A nanobody against a bacterial antibiotic biosynthesis monooxygenase

The target, an antibiotic biosynthesis monooxygenase, has this sequence: MGRVSLVVTIGFEPESKAEILRALLEHRARCLRDEPGTLQFEVMVPAEDACKLVLFELYADASALAAHSQGPSIGLYRKDVAGKITTSVKYTCTMGDEPTPR

The starting nanobody has this one: QVQLQESGGGLVQAGGSLRVSCAASGRTDSINAMAWFRQAPGKEREFLAAMNDFENTKYGDSVRGRFTISRDYAKNSVDLQLDGLRPEDTAVYYCAATRQTDGVERPSKVEYWGQGTQVTVSS

Here is the predicted structure of the unmutated complex.
Amino acid sequence: MGRVSLVVTIGFEPESKAEILRALLEHRARCLRDEPGTLQFEVMVPAEDACKLVLFELYADASALAAHSQGPSIGLYRKDVAGKITTSVKYTCTMGDEPTPR
Amino acid sequence: QVQLQESGGGLVQAGGSLRVSCAASGRTDSINAMAWFRQAPGKEREFLAAMNDFENTKYGDSVRGRFTISRDYAKNSVDLQLDGLRPEDTAVYYCAATRQTDGVERPSKVEYWGQGTQVTVSS
């Protein structure tokens, strides 16, 4: 199985941005430090929309993504931002330069 | 690629309570929100409640204050606590999941449906 990536756009009310960004950067730091299969985690700030953040996350394989989803860091992050992320779109991707599993 | 299985339906007397549950399996990494709908015979599917991956909730007007949605993110499950049940709540209750949260209250935006569980409320 090849690498798995996530592209996530999250939306929120303007007053929540500072807290969400802080919590998300702490989550990123924990994941990169503690999760060997979390290869890349980018938090991007759109120039065009002040009430959105865009995330790119890269995992070594499906097991690495599962470990991230079951890990302690996302639980802490979820608690920190509870109720404040009002919209989101998530794409779970395989890498275009790798074979697609059946 | 995501399978949703409901449980917990049944027969209950008016004024009673029931808890319906839904477990997701398969490619659950594609889920960003889970929701409940219901459908009575001859009616359109009606939105009841949704919760995204970060505790943001939405409730339909007809059930606000009586129904409570909760999720267990580690188990990829969603529950709906049905309180103060009335005969007009009789319906098939459907679990739903989607990767997009915008417009989740519309059945046309739902990406995955369960098979439904029957709730029957007697007078």

The site on the target includes a strand running from T86 to T92, the loop before it with A82, G83 and I85, and helical residues such as L65, Y77, R78 and V81. The nanobody faces it with its three CDR loops and its framework residue Y73. Numbering is sequential along each chain, rather than by an antibody scheme.

All structures and outcomes here are a model's predictions, plausible but untested by experiment. Every mutation is in the nanobody, and each mutant is made from the running best, initially the starting design, and compared with it.

1. What happens with R27T in CDR1, F54W in CDR2 and T101R in CDR3? The mutant is predicted to be very harmful. Beforehand, R27 only grazes the target, F54 nestles among the target's Y77, R78, V81 and I85, and T101 hydrogen-bonds to the target's S88 backbone. Larger side chains may crowd the latter two sites, but no reliable complex emerges to show it.

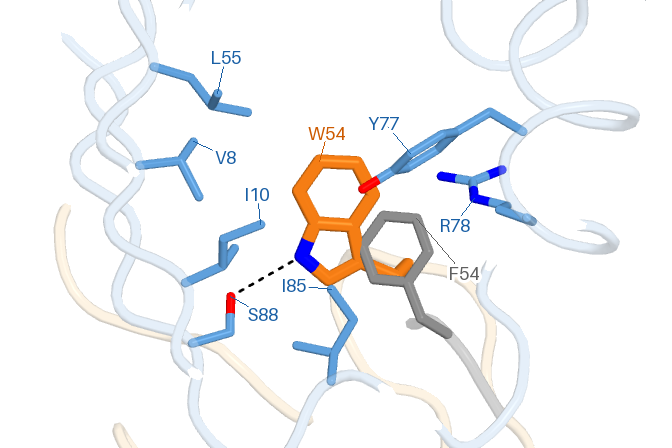
F54W near target Y77, R78 and I85, with the old side chain gray, the new one orange and target residues blue. These views use one predicted model apiece and draw its polar contacts as dashes; some don't hold up in repeat predictions, and the text doesn't count them.

2. How about I31E in CDR1, with R99L and T101H in CDR3? The prediction is one of great harm. Position 31 loses its backbone hydrogen bond to target K90, position 101 lets go of target S88, and the light touch of position 99 shrinks to K90 alone. The hold on the strand appears to loosen at several points.

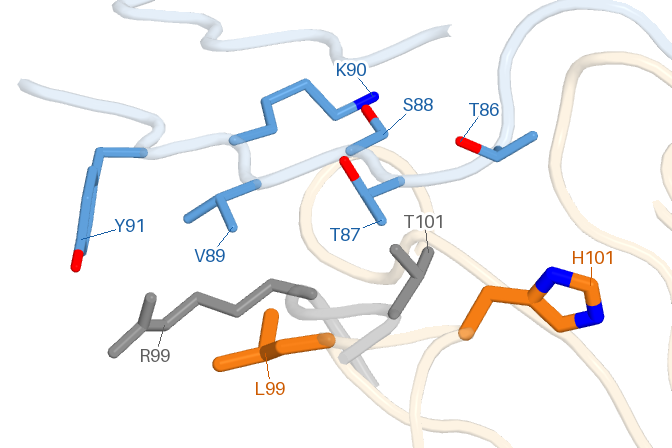
T101H and R99L along target S88, V89, K90 and Y91.

3. What do D29N in CDR1, F54V and R99G do together? They are predicted to be severely harmful, leaving the nanobody without a dependable placement. D29 originally rests on target L65 and hydrogen-bonds to target K90 and T92. Its charge goes while two other side chains shrink, so the cause stays open.

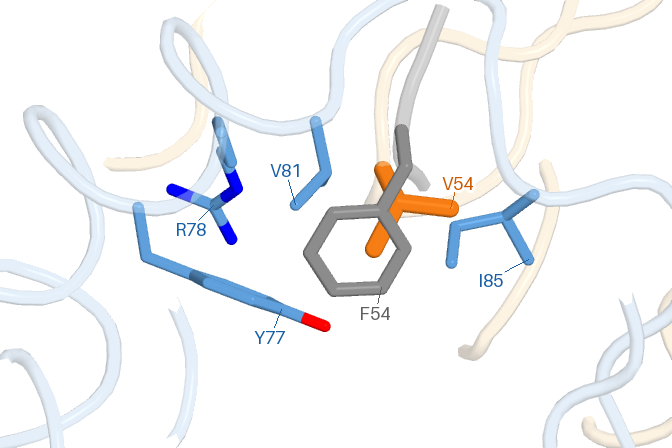
F54V beside target Y77, R78, V81 and I85.

4. And F54L with R99I? Again the expected harm is large. Leucine reaches the target's Y77 and I85 but not R78 or V81, and I99 merely brushes target K90. New hydrogen bonds form elsewhere, but the nanobody's N32 loses one to target S88 and its N52 loses one to target I85, perhaps a poor exchange.

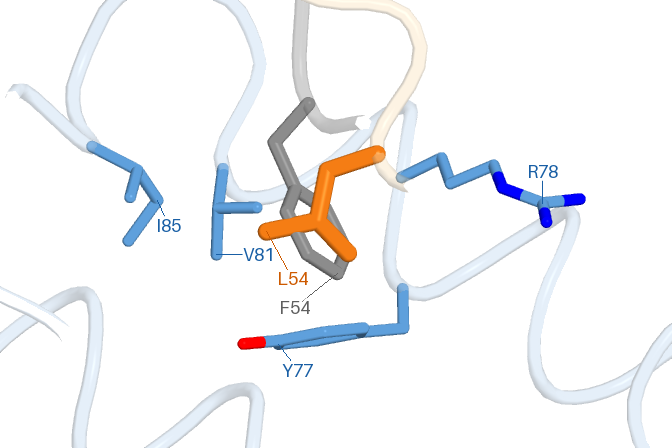
F54L beside target Y77, R78, V81 and I85.

5. What follows from N52H and D53Y in CDR2, plus R99I? This mutant is predicted to be highly harmful, and its position is unresolved. N52 normally hydrogen-bonds to the target's I85 backbone, and D53 forms a salt bridge with target K90. Rings replace both compact side chains, and tyrosine has no negative charge to offer the lysine.

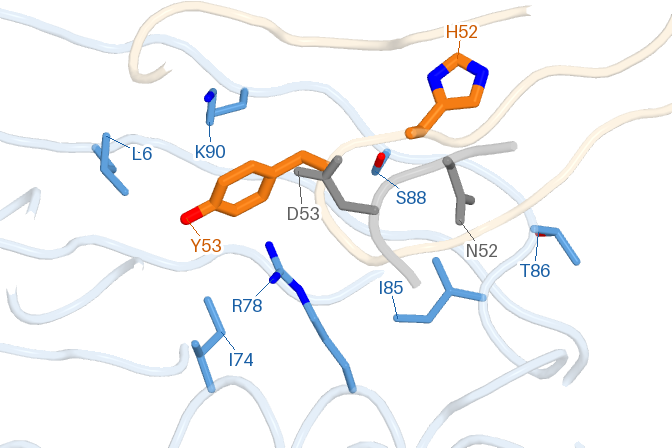
D53Y and N52H near target R78, I85 and K90.

6. What about N56Y in CDR2 with T101S? The pair is predicted to be helpful, and the mutant becomes the running best. Y56 lies against target T86 but gives up asparagine's contacts with target G83, while S101 only grazes target S88. The nanobody's Q100 and D102 now pair backbone to backbone with target K90 and S88, respectively. That rearrangement may help, though the contacts lost at the mutated positions do not explain the gain.

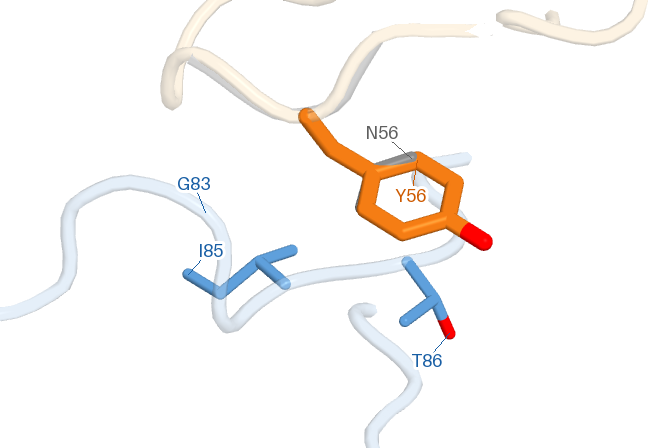
N56Y near target G83, I85 and T86.

7. With Y56 and S101 carried forward, what do N32I in CDR1, F54V, and T98N in CDR3 bring? They are predicted to do serious harm. Isoleucine touches target S88 and K90 but cannot make asparagine's hydrogen bonds to S88, and the salt bridge from nanobody D53 disappears. V54 keeps target V81 and I85 but loses Y77, while position 98 stays off the interface. The polar losses are a plausible cause.

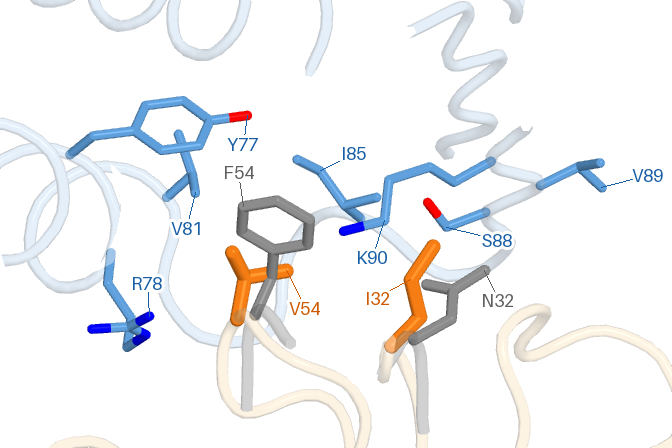
F54V and N32I near target V81, I85, S88 and K90.

8. How do F54L and E55Q, neighbors in CDR2, fare? The model finds them very harmful. Yet L54 keeps phenylalanine's partners and adds target R78, while Q55 stays on target A82, touches R78 and hydrogen-bonds to its backbone. These richer contacts do not account for the result.

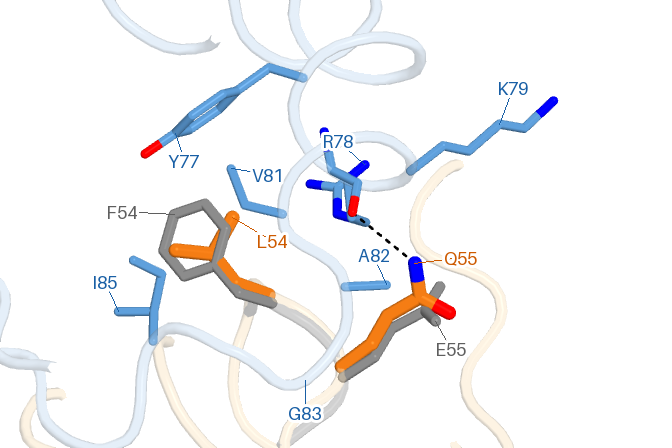
F54L and E55Q near target Y77, R78, V81 and A82.

9. What comes of F54W and Y56W, with D102E in CDR3? Substantial harm is predicted. W54 trades target V81 for I74 and R78, and W56 adds target G83. E102 still touches target T87 but loses all of aspartate's contacts with S88, and nanobody D29 leaves target L65. Extra aromatic surface seems not to make up for weaker strand pairing.

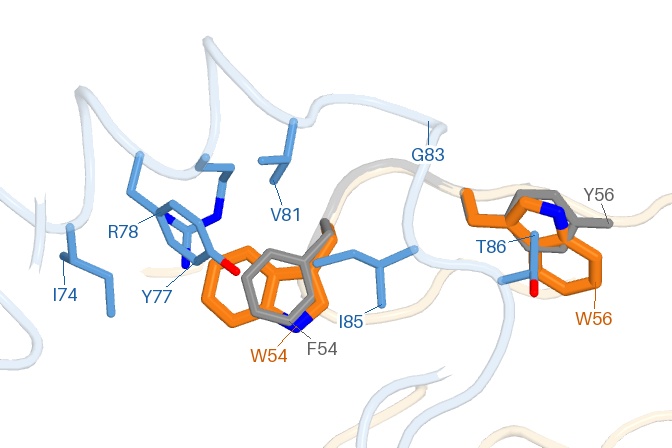
F54W and Y56W near target I74, Y77, R78, G83 and T86.

10. What about Y56G with Q100M in CDR3? These are expected to be very harmful, and no credible arrangement is found. Glycine removes the ring that lies on target T86, and methionine lacks the amide with which Q100 can hydrogen-bond to target Y91. Either loss could matter.

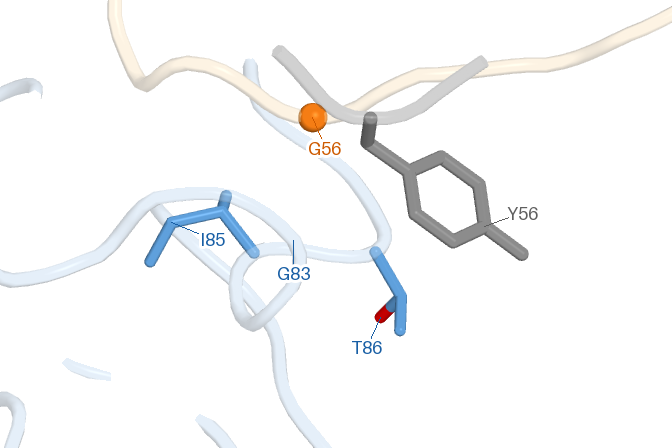
Y56G near target G83, I85 and T86.

11. And D29I with Q100Y? This is predicted to be plainly harmful, though less so than the preceding mutant. I29 stays on target L65, a natural hydrophobic partner, and gains a backbone hydrogen bond to target K90. Y100, however, loses glutamine's bonds to target K90 and Y91 and only skims S88, which may outweigh that gain.

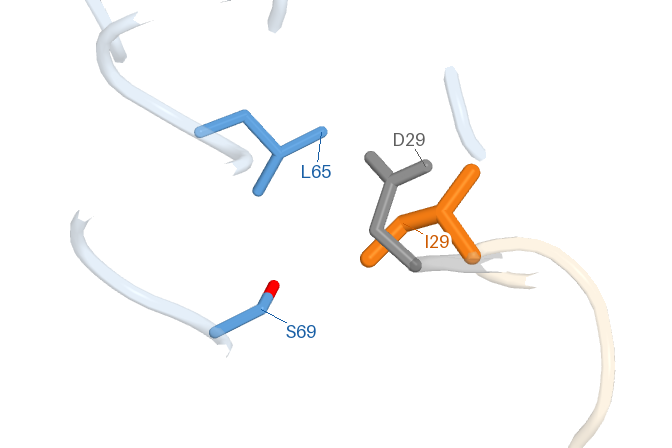
D29I near target L65 and S69.

12. What is the effect of N32R with Y56F? The predicted effect is strongly harmful, with no trustworthy model of the complex. Position 56 loses just a hydroxyl, whereas position 32 swaps a short hydrogen-bonding partner of target S88 for a long cation near target K90. Arginine is the likelier suspect, though it is not tested alone.

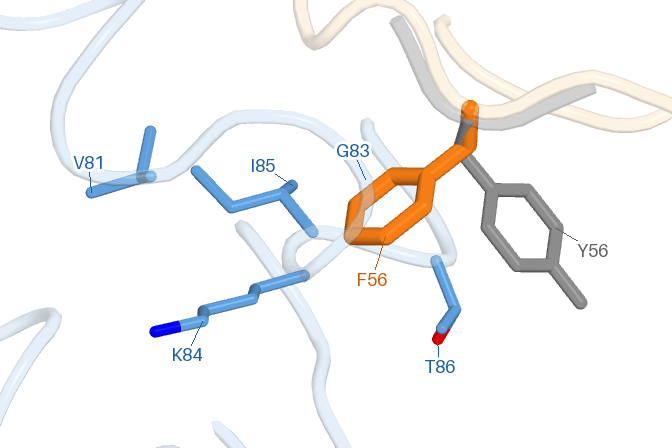
Y56F, laid onto the earlier design's pose, near target G83, I85 and T86.

13. How does the nanobody take E55G, Q100N and D102Y? The trio is predicted to be very harmful. G55 leaves target A82, and the shorter N100 loses target K90 and Y91. Y102 rests on target T87 and V89 without aspartate's bonds to S88. CDR3 thus gives up its backbone pairing with the strand, a likely cost.

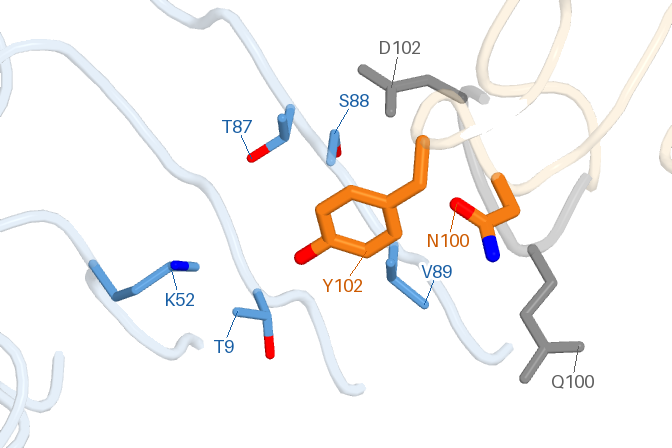
D102Y and Q100N near target T87, S88 and V89, with the old binder laid onto the new pose.

14. What happens with N52S, Y56N and D102W? Major harm is the prediction, and the model cannot settle on a complex. Serine may be too short for N52's bond to target I85, the ring on target T86 is gone, and tryptophan may be too bulky where D102 meets target S88.

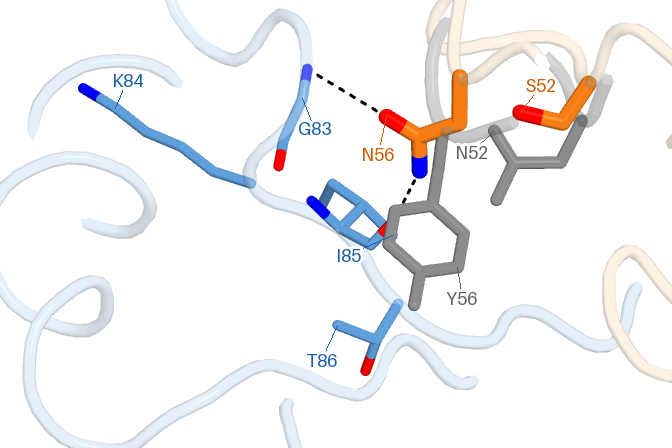
Y56N and N52S near target G83, I85 and T86.

15. What of N32H, D53W and Y56D? They too are predicted to be very harmful, with the placement left uncertain. Together they remove the amide that bonds to target S88, the charge that pairs with target K90 and the ring on target T86, so no single loss can be blamed.

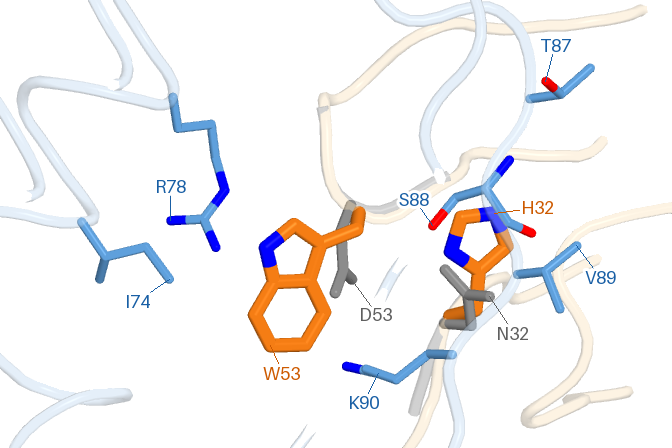
D53W and N32H, laid onto the earlier design's pose, near target R78, S88 and K90.

16. What does F54L do alongside Y56G? The combination is expected to be deeply harmful and yields no convincing complex. CDR2 loses both aromatic rings, one among target Y77, V81 and I85 and the other on T86, which may leave too little surface against the target.

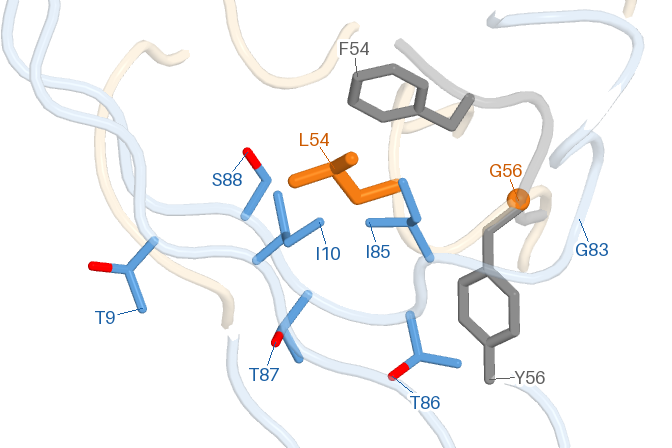
F54L and Y56G, laid onto the earlier design's pose, near target G83, I85 and T86.

17. What about F54V and T98N, with G103M in CDR3? This mutant is predicted to be helpful and takes over as the running best. V54 loses target Y77 but keeps V81, I85 and the backbone bond to G83. Positions 98 and 103 have no lasting target contact before or after, but new hydrogen bonds join nanobody Y73 to target Q70 and nanobody R99 to target T92. Mutant 7 shares F54V and T98N, so the difference lies in keeping N32, adding M103, or both.

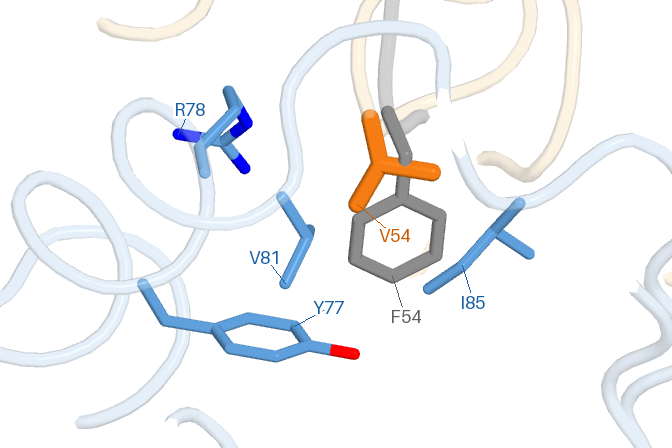
F54V beside target Y77, R78, V81 and I85.

18. With V54, N98 and M103 also carried forward, what do D29R, S30D and N32D do in CDR1? They are predicted to be very harmful, and no reliable placement remains. Beforehand, D29 rests on target L65, S30 lightly touches the site, and N32 bonds to the target's S88 backbone. The loop's charges are reshuffled, and aspartate cannot donate a hydrogen bond as asparagine can, which may contribute.

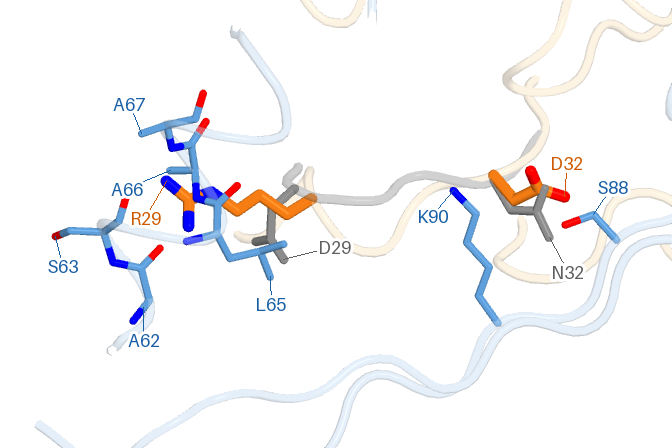
N32D and D29R, laid onto the earlier design's pose, near target L65, S88 and K90.

19. And E55G with Y56N? The computed outcome is very harmful. G55 leaves target A82, and N56 exchanges tyrosine's packing on target G83 and T86 for a bond to the I85 backbone. Nanobody S30 gains a bond to target T92, but N52 loses its bond to I85, and V54 shifts from target V81 and G83 toward Y77. CDR2 appears to slip from its seat.

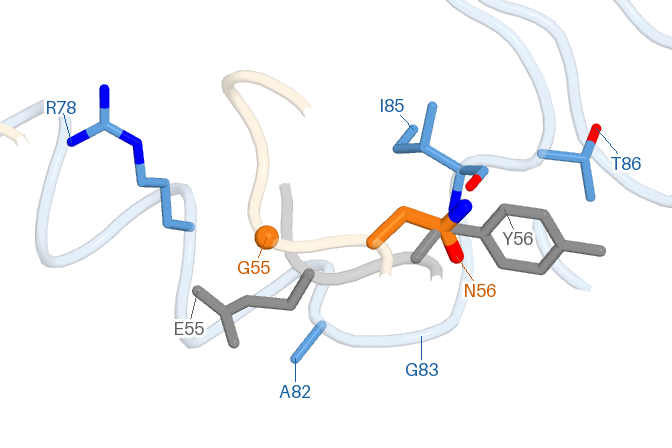
Y56N and E55G near target A82, G83, I85 and T86.

The overall best is mutant 17, carrying F54V, N56Y, T98N, T101S and G103M. It is predicted to be far better than the start, and its interface is modelled with confidence. Its sequence is: QVQLQESGGGLVQAGGSLRVSCAASGRTDSINAMAWFRQAPGKEREFLAAMNDVEYTKYGDSVRGRFTISRDYAKNSVDLQLDGLRPEDTAVYYCAANRQSDMVERPSKVEYWGQGTQVTVSS

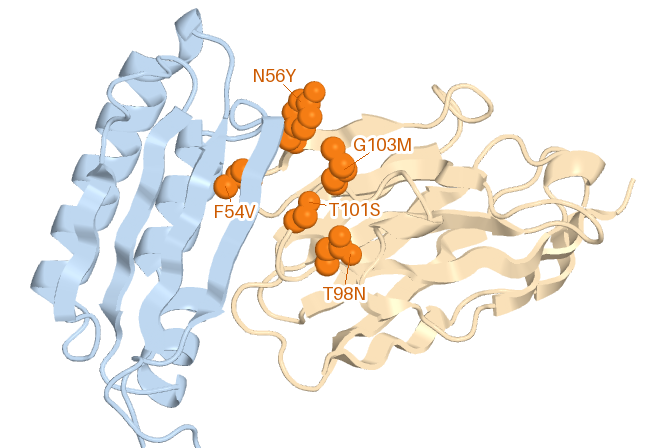
The final complex, with the target pale blue, the nanobody pale orange and the side chains that differ from the start as orange spheres.

What does this target want from a binder? The predictions favor hydrogen bonding along its strand, with nanobody Q100 paired to target K90 and resting on Y91, D102 paired to S88, and a compact amide at position 32 bonding to the S88 backbone. Nanobody R99 adds a bond to target T92, and D29 covers target L65. In CDR2, they favor asparagine at 52 for the target's I85 backbone, an acid at 53 for K90, a hydrophobic side chain at 54 for V81 and I85, glutamate at 55 against A82, and tyrosine at 56 over G83 and T86. Framework Y73 supports these by resting on target R78.

The predictions discourage bulky replacements at nanobody positions 32, 52, 53, 101 and 102, glycine at 55 or 56, and extra packing bought at the cost of strand pairing. At 54, valine and phenylalanine both appear in favored designs, while leucine and tryptophan never do. Since every mutant combines mutations, these preferences remain inferences about side chains in the company of others.